The starting design was a minibinder of 86 residues directed at a copper amine oxidase N-terminal domain-containing protein from Kyrpidia. Every structure and outcome described here was computed, and none was measured.

Target sequence: MFTAGRAAYRLNGVSIAMDVAPYIRDGRMMVPLRYAAEALGMNGEGIAWDERDQCGALTKGSLSAIFTAGSTRLIARGVAVTMDVAPELVNGRLMLPACWVGLALNGYTYWDESAQEAIITSQW

Starting binder: QRTITAIVPREPGKGFAARAESAEALPIAFMISNFAKEFPGSRELAKMDAEELKELFREFLEEEGLSDFSIEAEDEEDYIELTFTN

Here is the predicted structure of the unmutated complex.
């Protein structure tokens, strides 16, 4: 569970510190690549960063997503799609739109109005 | 074939969720999710039954030029599951 402006998120009831706080851009919650992946149950092996191309790759089983800083082009499951917001580098971290991460990796992303939190989960 | 699975929770404020079962369905899943969040909103969706939800999304998809999608709805204990297929 992610909150804009808070440098921590909750994973299964446990608060985990982040070195970059999530924020809202163009109506989308932007979250750090590593922590979005961890929220979907990935433990680092499916996460890659390419400094030359400025892109982050996420792989979860047969599902894949490549996000590129400054580009709305997402390569999801081998197919190019256009996002409504571009990923950004902030303090050396690739910030990704949470909703697109969820869609690309077959997770559920939603807004919890009562808690005022963005939620990414692999199960309903 | 493009298939999208969506969840409409019965608990107000839980929010609409969708997933694309194929990469080609990703833009459509995003479009449906945006519609559900902005108009009529997740709280209003929680009040609708399966047939009302099917009609709502059918009208939306027809307006977007996507009238070749079929919509199925299944009542579950805590949510309604919608399946969009073309």
């Amino acid at each position: 569970m992610f909150t804009a402006g808070r440098a921590a998120y909750r994973l299964n009831g446990v608060s985990i510190a982040m070195d970059v706080a999530p924020y809202i851009r163009d109506g989308r919650m932007m979250v750090p690549l590593r922590y979005a992946a961890e929220a979907l149950g990935m433990n680092g092996e499916g996460i890659a960063w390419d400094e030359r191309d400025q892109c982050g790759a996420l792989t979860k089983g047969s599902l894949s997503a490549i996000f590129t800083a400054g580009s709305t082009r997402l390569i999801a499951r081998g197919v190019a799609v256009t996002m409504d917001v571009a990923p950004e580098l902030v303090n050396g971290r690739l910030m990704l739109p949470a909703c697109w991460v969820g869609l690309a990796l077959n997770g559920y992303t939603y807004w919890d109005e009562s808690a005022q939190e963005a939620i990414i989960t692999s199960q309903w | 074939q493009r298939t999208i699975t969506a969840i409409v929770p019965r608990e107000p404020g839980k929010g609409f969720a969708a997933r694309a079962e194929s990469a080609e369905a990703l833009p459509i899943a995003f479009m449906i999710s945006n519609f559900a969040k902005e108009f009529p909103g997740s709280r209003e969706l929680a009040k609708m039954d399966a047939e009302e939800l099917k009609e709502l999304f059918r009208e939306f998809l027809e307006e977007e030029g996507l009238s070749d999608f079929s919509i199925e709805a299944e009542d579950e204990e805590d949510y309604i599951e919608l399946t969009f297929t073309n």

The binder's first helix lay across the target, with Ala23, Leu26, Pro27 and Phe30 covering a largely hydrophobic patch that included target Val79, Val81, Trp100 and Leu103. Its strands rested on target Tyr108 and Trp124, and its second helix reached target Glu113. All substitutions were made in the binder, each time on the best design so far, called the current lead.

## Trial 1

The substitutions were Glu21→Ala/Leu26→His/Arg43→Leu. Glu21 had grazed target Arg77 and Asn106, Leu26 had packed against target Leu103, and Arg43 had formed a salt bridge with target Glu113. The combination was predicted to impair binding severely, and no reliable pose emerged. A polar ring in a hydrophobic site and a lost charge pair could both have contributed.

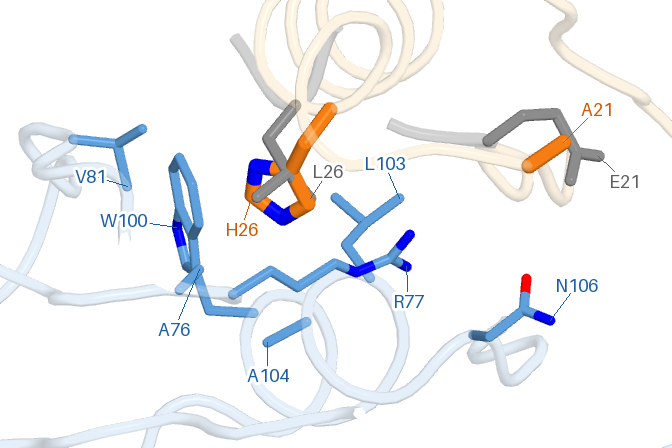
Leu26→His and Glu21→Ala near target Leu103 and Arg77, with old side chains gray, new ones orange and target residues blue, as in all close-ups. Here and below, any dashes link polar atoms that lie close in one sampled model; the text counts only contacts that most of the models share.

## Trial 2

Gly13→Phe/Leu26→Ser altered a loop glycine, whose backbone hydrogen-bonded to that of target Glu113, and the leucine on target Leu103. In the model, this mutant looked like a long step backward and could not be placed with confidence. The loop may have needed glycine's flexibility, and serine offered little hydrophobic surface.

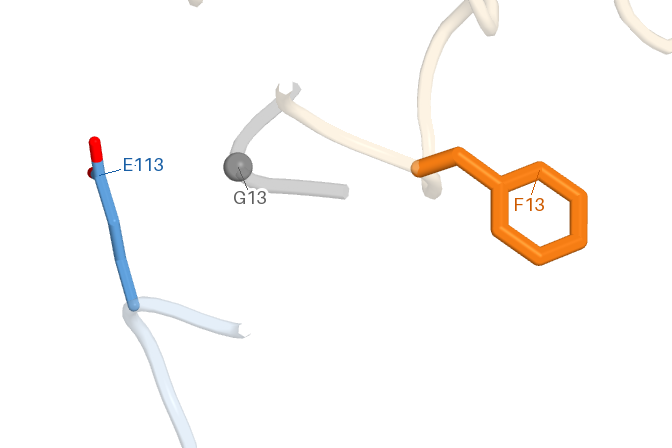
Gly13→Phe, overlaid on the lead's pose, beside target Glu113.

## Trial 3

Arg19→Gln/Asn34→Lys/Arg43→Tyr replaced residues touching target Tyr108, Arg28 and Glu113, respectively. Once these were in the sequence, predicted affinity was about unchanged, and the lead stayed. Gln19 hydrogen-bonded to target Tyr108 and the Asn106 backbone, Lys34 put a positive charge near target Arg28, and Tyr43 leaned on target Glu113 without a salt bridge. Gains and losses may have cancelled.

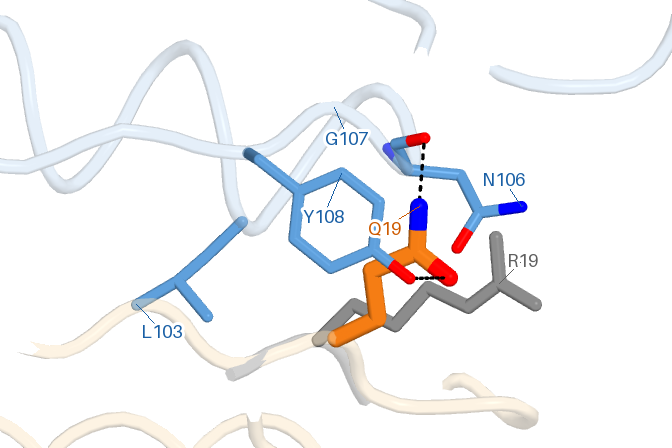
Arg19→Gln with target Asn106 and Tyr108.

## Trial 4

Phe16→Met/Ala18→Pro/Glu21→Gln changed residues in and around the second strand. Phe16 had only brushed target Thr109 and Tyr110, Ala18 target Leu103, Gly107 and Tyr108, and Glu21 target Arg77 and Asn106. There was reason to expect stronger binding, and this became the current lead. The new side chains made similarly faint contacts, which did not explain the gain. Proline may have stiffened the backbone, but no substitution was tested alone.

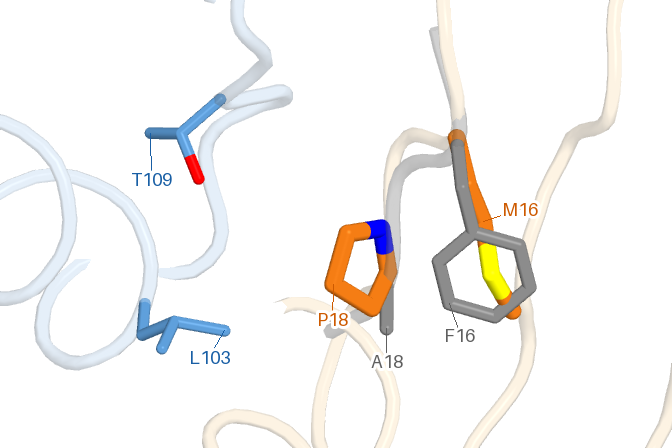
Ala18→Pro and Phe16→Met near target Leu103 and Thr109.

## Trial 5

Next came Arg19→Met/Ala20→Asn/Phe30→Ile. In the lead, Arg19 hydrogen-bonded to target Asn106 and Tyr108, the Ala20 backbone bonded to target Arg77, and Phe30 nestled among target Arg28, Asp84, Cys99, Trp100 and Leu103. Together they made for a far worse predicted binder, with no dependable pose. Methionine could not supply arginine's hydrogen bonds, and isoleucine probably lacked the ring's reach.

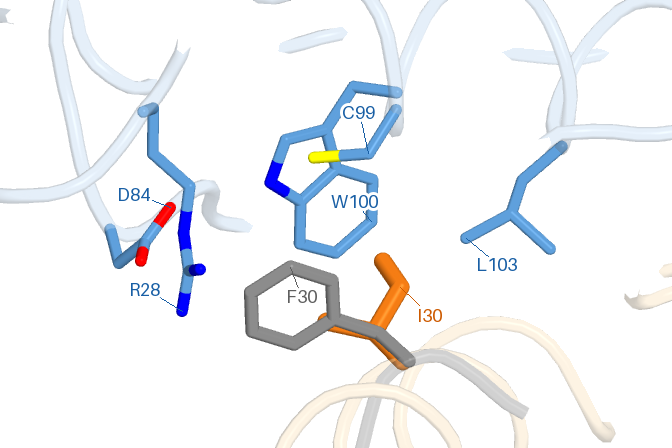
Phe30→Ile, overlaid on the lead's pose, among target Arg28, Trp100 and Leu103.

## Trial 6

Pro12→Ile/Pro18→Asp/Ala29→Gln affected residues in slight contact with the target, Pro12 at its Ser114 and the other two around its Leu103. With these, the binder was predicted to grip much less well, and its position was uncertain. Removing two prolines may have loosened the backbone, while the polar newcomers may have suited the leucine poorly.

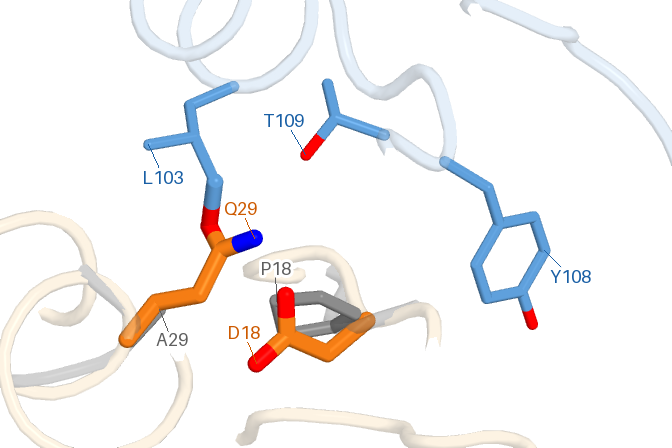
Pro18→Asp and Ala29→Gln near target Leu103 and Thr109.

## Trial 7

Ser22→Asn/Ala23→Leu/Pro27→Gly reworked the start of the first helix. Ser22 had skimmed target Arg77, Ala23 had sat against target Arg77 and Val79, and Pro27 had covered target Val81. Modelled binding suffered heavily, leaving no trustworthy pose. Leucine may have been too bulky here, and glycine would have removed packing surface.

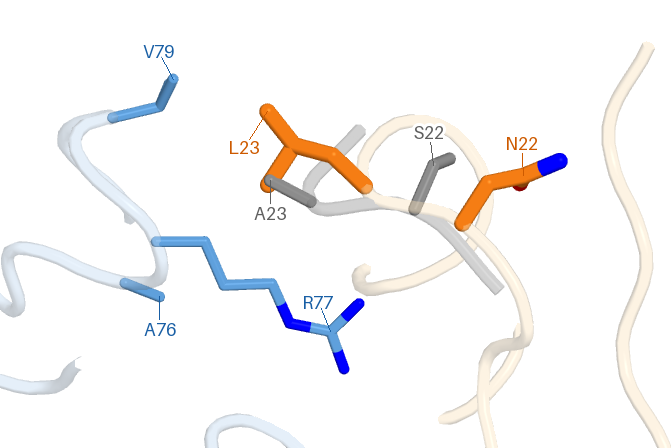
Ala23→Leu and Ser22→Asn beside target Arg77 and Val79.

## Trial 8

Arg19→Val removed the side chain that both packed against and hydrogen-bonded to target Asn106 and Tyr108. The mutant looked like a step backward in predicted binding. Valine kept the packing but not the hydrogen bonds, and binder Ala17 lost contact with target Trp124. This lone substitution suggested that the polar bonds mattered.

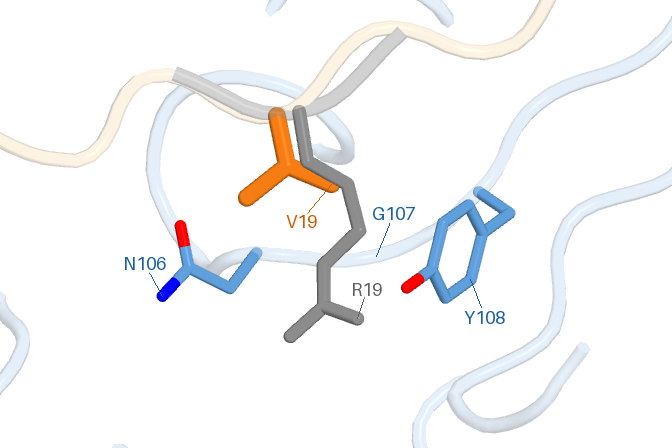
Arg19→Val with target Asn106 and Tyr108.

## Trial 9

Arg19→Leu/Ala20→Ser changed the same arginine and its neighbor, whose backbone bonded to target Arg77. With both in place, computed affinity was lower. Leu19 only grazed target Asn106 and Trp124, Ser20 lost the bond to target Arg77, and binder Gly13 let go of target Glu113. New hydrogen bonds from binder Gln21 apparently could not compensate.

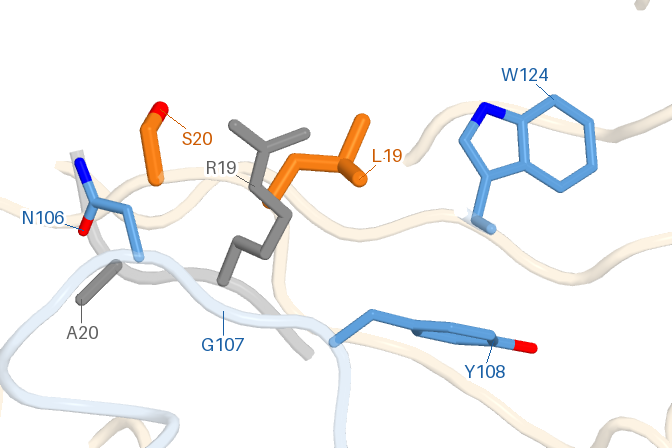
Arg19→Leu and Ala20→Ser near target Asn106, Tyr108 and Trp124.

## Trial 10

Leu26→Ile swapped the residue on target Leu103 for its isomer. The model gave reason to expect stronger binding, and the variant became the current lead. Ile26 kept that contact and added target Trp100. Branching closer to the backbone probably fitted the hydrophobic patch better at the same size.

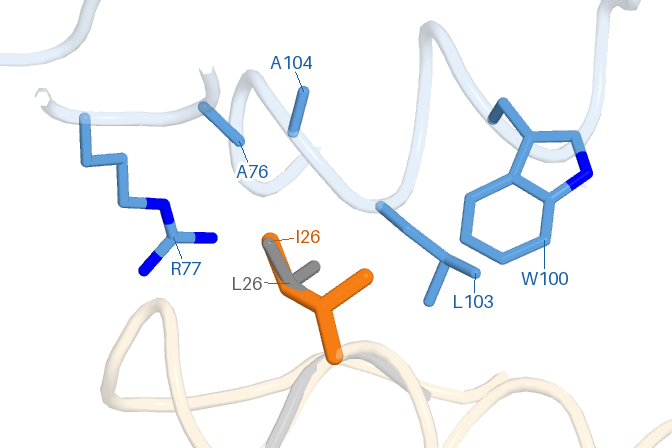
Leu26→Ile with target Trp100 and Leu103.

## Trial 11

Arg19→Ser/Ala23→Arg/Ser42→Tyr replaced the arginine on target Asn106 and Tyr108, the alanine on target Arg77 and Val79, and a serine hydrogen-bonded to target Glu113. The result was a much worse predicted binder in a shifted pose. Ser19 bonded to the backbone of target Ala80, Arg23 met target Trp100 close to the like-charged target Arg28, and Tyr42 found no steady partner. Lost anchoring and added bulk plausibly displaced the binder.

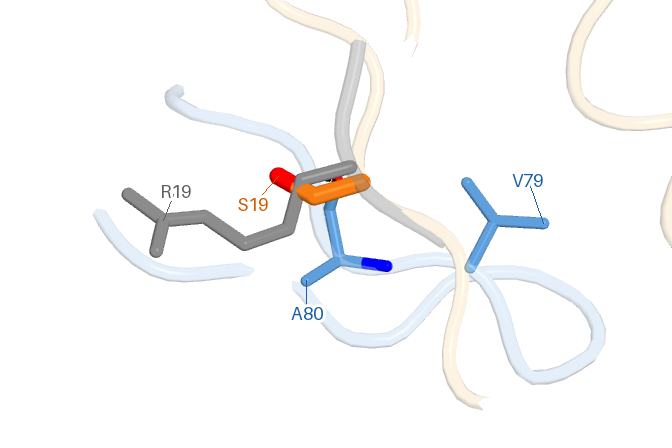
Arg19→Ser near target Val79 and Ala80, with the lead overlaid on the variant's pose.

## Trial 12

Gly13→Tyr/Pro27→Leu enlarged the glycine bonded to target Glu113 and the proline on target Val81. The modelled grip was far weaker, and no convincing pose was found. Either site may have lacked room. Both had appeared in earlier large losses, though never alone.

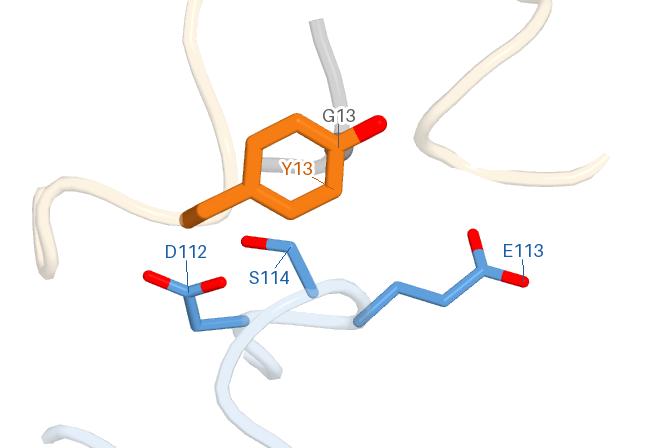
Gly13→Tyr, overlaid on the lead's pose, beside target Asp112, Glu113 and Ser114.

## Trial 13

Phe30→Val shrank the residue that spanned target Arg28, Asp84, Cys99, Trp100 and Leu103. It was predicted to impair binding. Valine touched only target Val81 and Trp100, so the broad ring seemed necessary to fill this site.

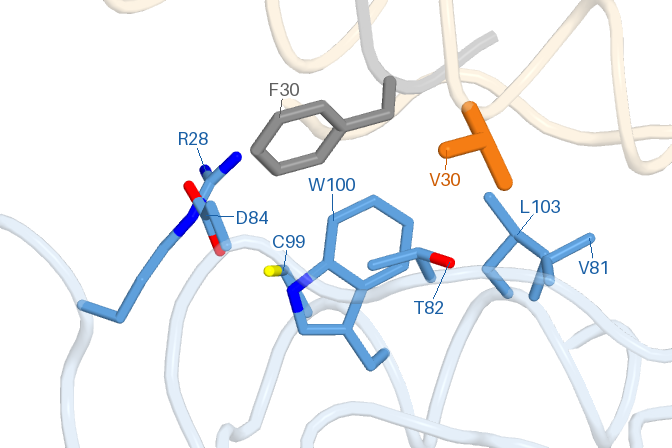
Phe30→Val among target Arg28, Val81, Trp100 and Leu103.

## Trial 14

Lys14→Trp changed a loop residue lying against target Tyr110. By prediction, this mutant was a step backward. Trp14 kept that contact and added target Asp112 and Ile119, but binder Gly13 and Gly15 lost their backbone bonds to target Glu113 and Trp111. The large ring probably pried the loop away, costing more than its packing gained.

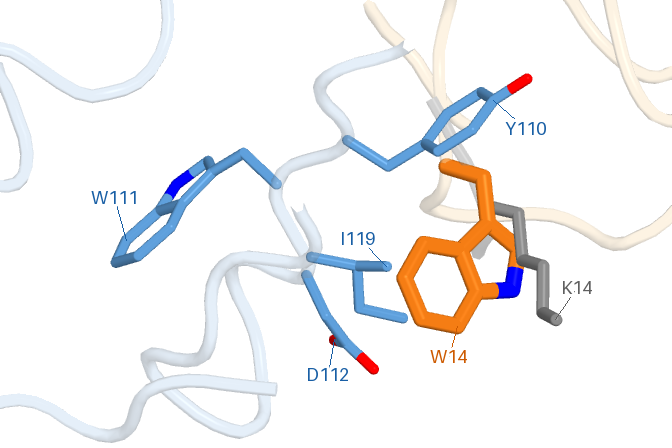
Lys14→Trp with target Tyr110, Asp112 and Ile119.

## Trial 15

Lys37→Glu/Asp75→Glu altered a first-helix lysine near the positive target Arg28 and an aspartate with no steady target contact. Once both were in the sequence, predicted affinity was higher, making this the current lead. Glu37 formed a salt bridge with target Arg28, binder Pro18 settled onto target Leu103, and Glu75 stayed out of the interface. Turning repulsion into attraction was the likeliest cause, although the substitutions were not separated.

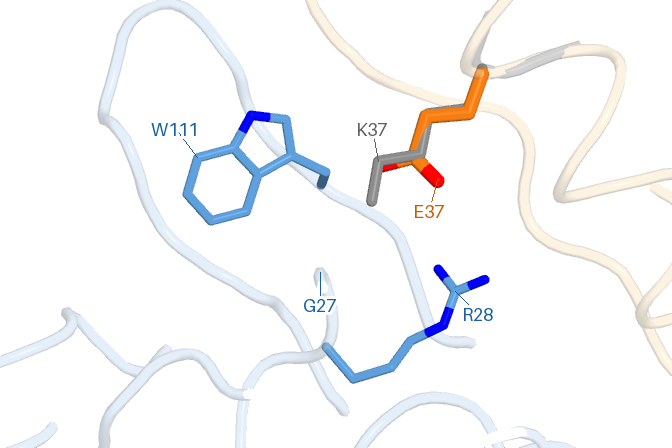
Lys37→Glu with target Arg28.

## Trial 16

Ile26→Val/Ala29→Ser changed the isoleucine on target Trp100 and Leu103 and an alanine at the edge of that leucine. Binding was expected to be far weaker, and the pose moved. Val26 merely brushed target Ala76, Arg77 and Val81, Ser29 had no stable contact, and the glycine loop lost both backbone bonds. Valine may have been too short to seat the helix.

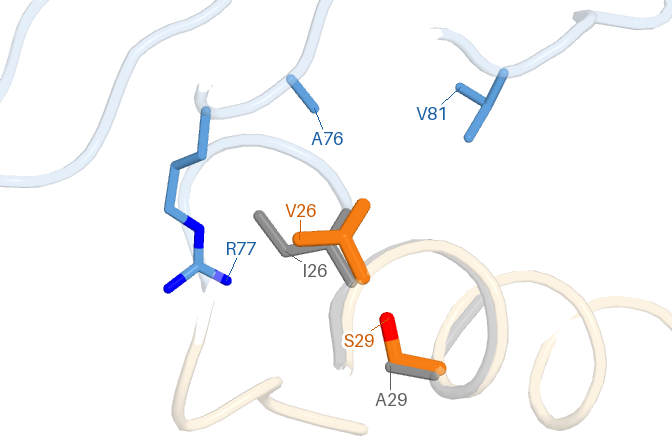
Ile26→Val and Ala29→Ser near target Ala76, Arg77 and Val81, with the lead overlaid on the variant's pose.

## Trial 17

Arg2→Glu reversed a charge that had no lasting contact with the target. It made for an essentially unchanged predicted binder and was not kept. Glu2 also stayed clear, presumably too distant to matter, although binder Gln21 gained a backbone bond to target Arg77.

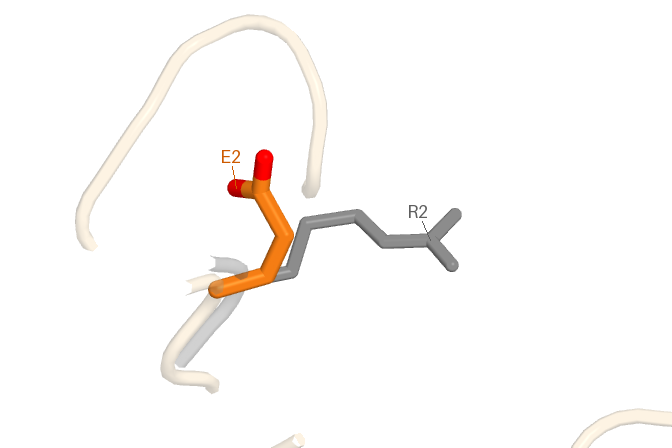
Arg2→Glu, with no target residue close enough to draw.

## Trial 18

Glu24→Ser/Ala25→Ser/Phe39→Ala involved three residues of which only Glu24 touched the target, lightly, at its Val79. With these, the predicted grip was about the same, and the lead was retained. None of the replacements made steady contact, suggesting that these positions contributed little.

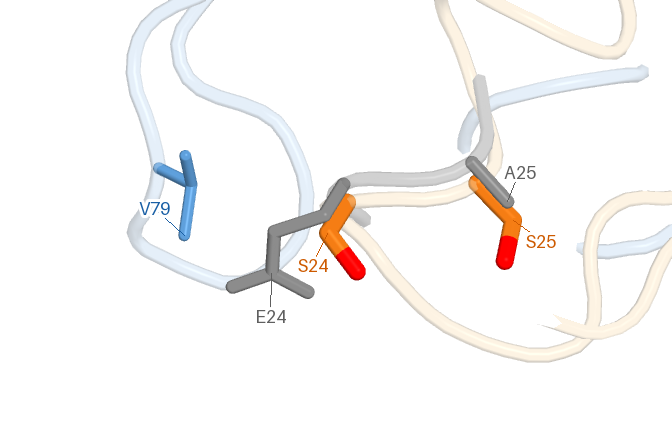
Glu24→Ser and Ala25→Ser near target Val79.

## Trial 19

Gln21→Leu changed a loop residue on the fringe of target Arg77. It did not appreciably move predicted binding and was set aside. Leucine only skimmed target Arg77 and Asn106, so this position seemed tolerant.

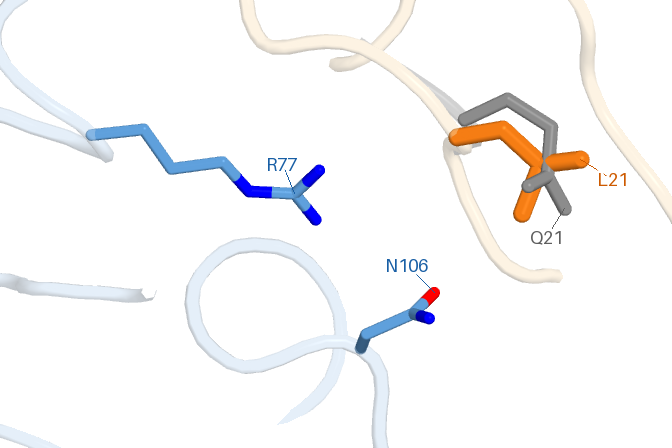
Gln21→Leu near target Arg77 and Asn106.

## The final design

The best design came from trial 15 and carried Phe16→Met/Ala18→Pro/Glu21→Gln/Leu26→Ile/Lys37→Glu/Asp75→Glu. It was predicted to bind far better than the starting design, with a confidently modelled interface.

Final binder: QRTITAIVPREPGKGMAPRAQSAEAIPIAFMISNFAEEFPGSRELAKMDAEELKELFREFLEEEGLSDFSIEAEEEEDYIELTFTN

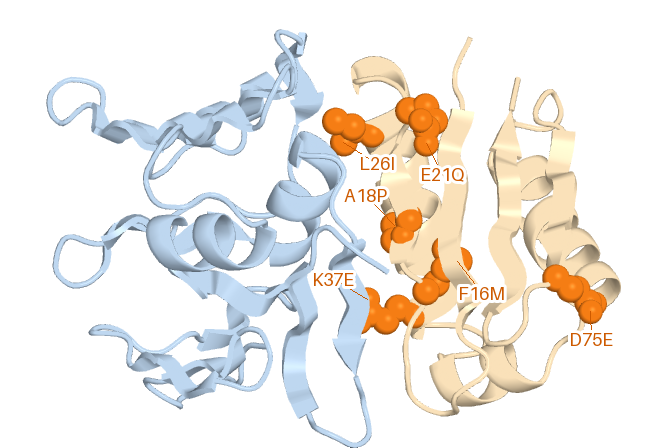
The final complex, with the target pale blue, the binder pale orange and side chains that differ from the start as orange spheres.

The predictions favored a closely fitted hydrophobic face on the binder's first helix, with isoleucine at 26 and an aromatic ring at 30 over target Trp100 and Leu103. Compact Ala23 and Pro27 covered target Val79 and Val81, though they were only ever changed in combinations. Near target Arg28, an acidic residue at binder position 37 appeared preferable to a basic one.

Along the target's strand, the models favored a long hydrogen-bonding side chain at binder position 19 for target Asn106 and Tyr108, and a loop whose Gly13 and Gly15 could pair with the target backbone. Binder Ile7, Pro9, Ala17 and Tyr79 supplied further packing on the target's aromatic residues, but went untested. The predictions argued against bulky rings at binder positions 13 and 14, hydrophobic replacements at 19, and smaller side chains at 26 or 30.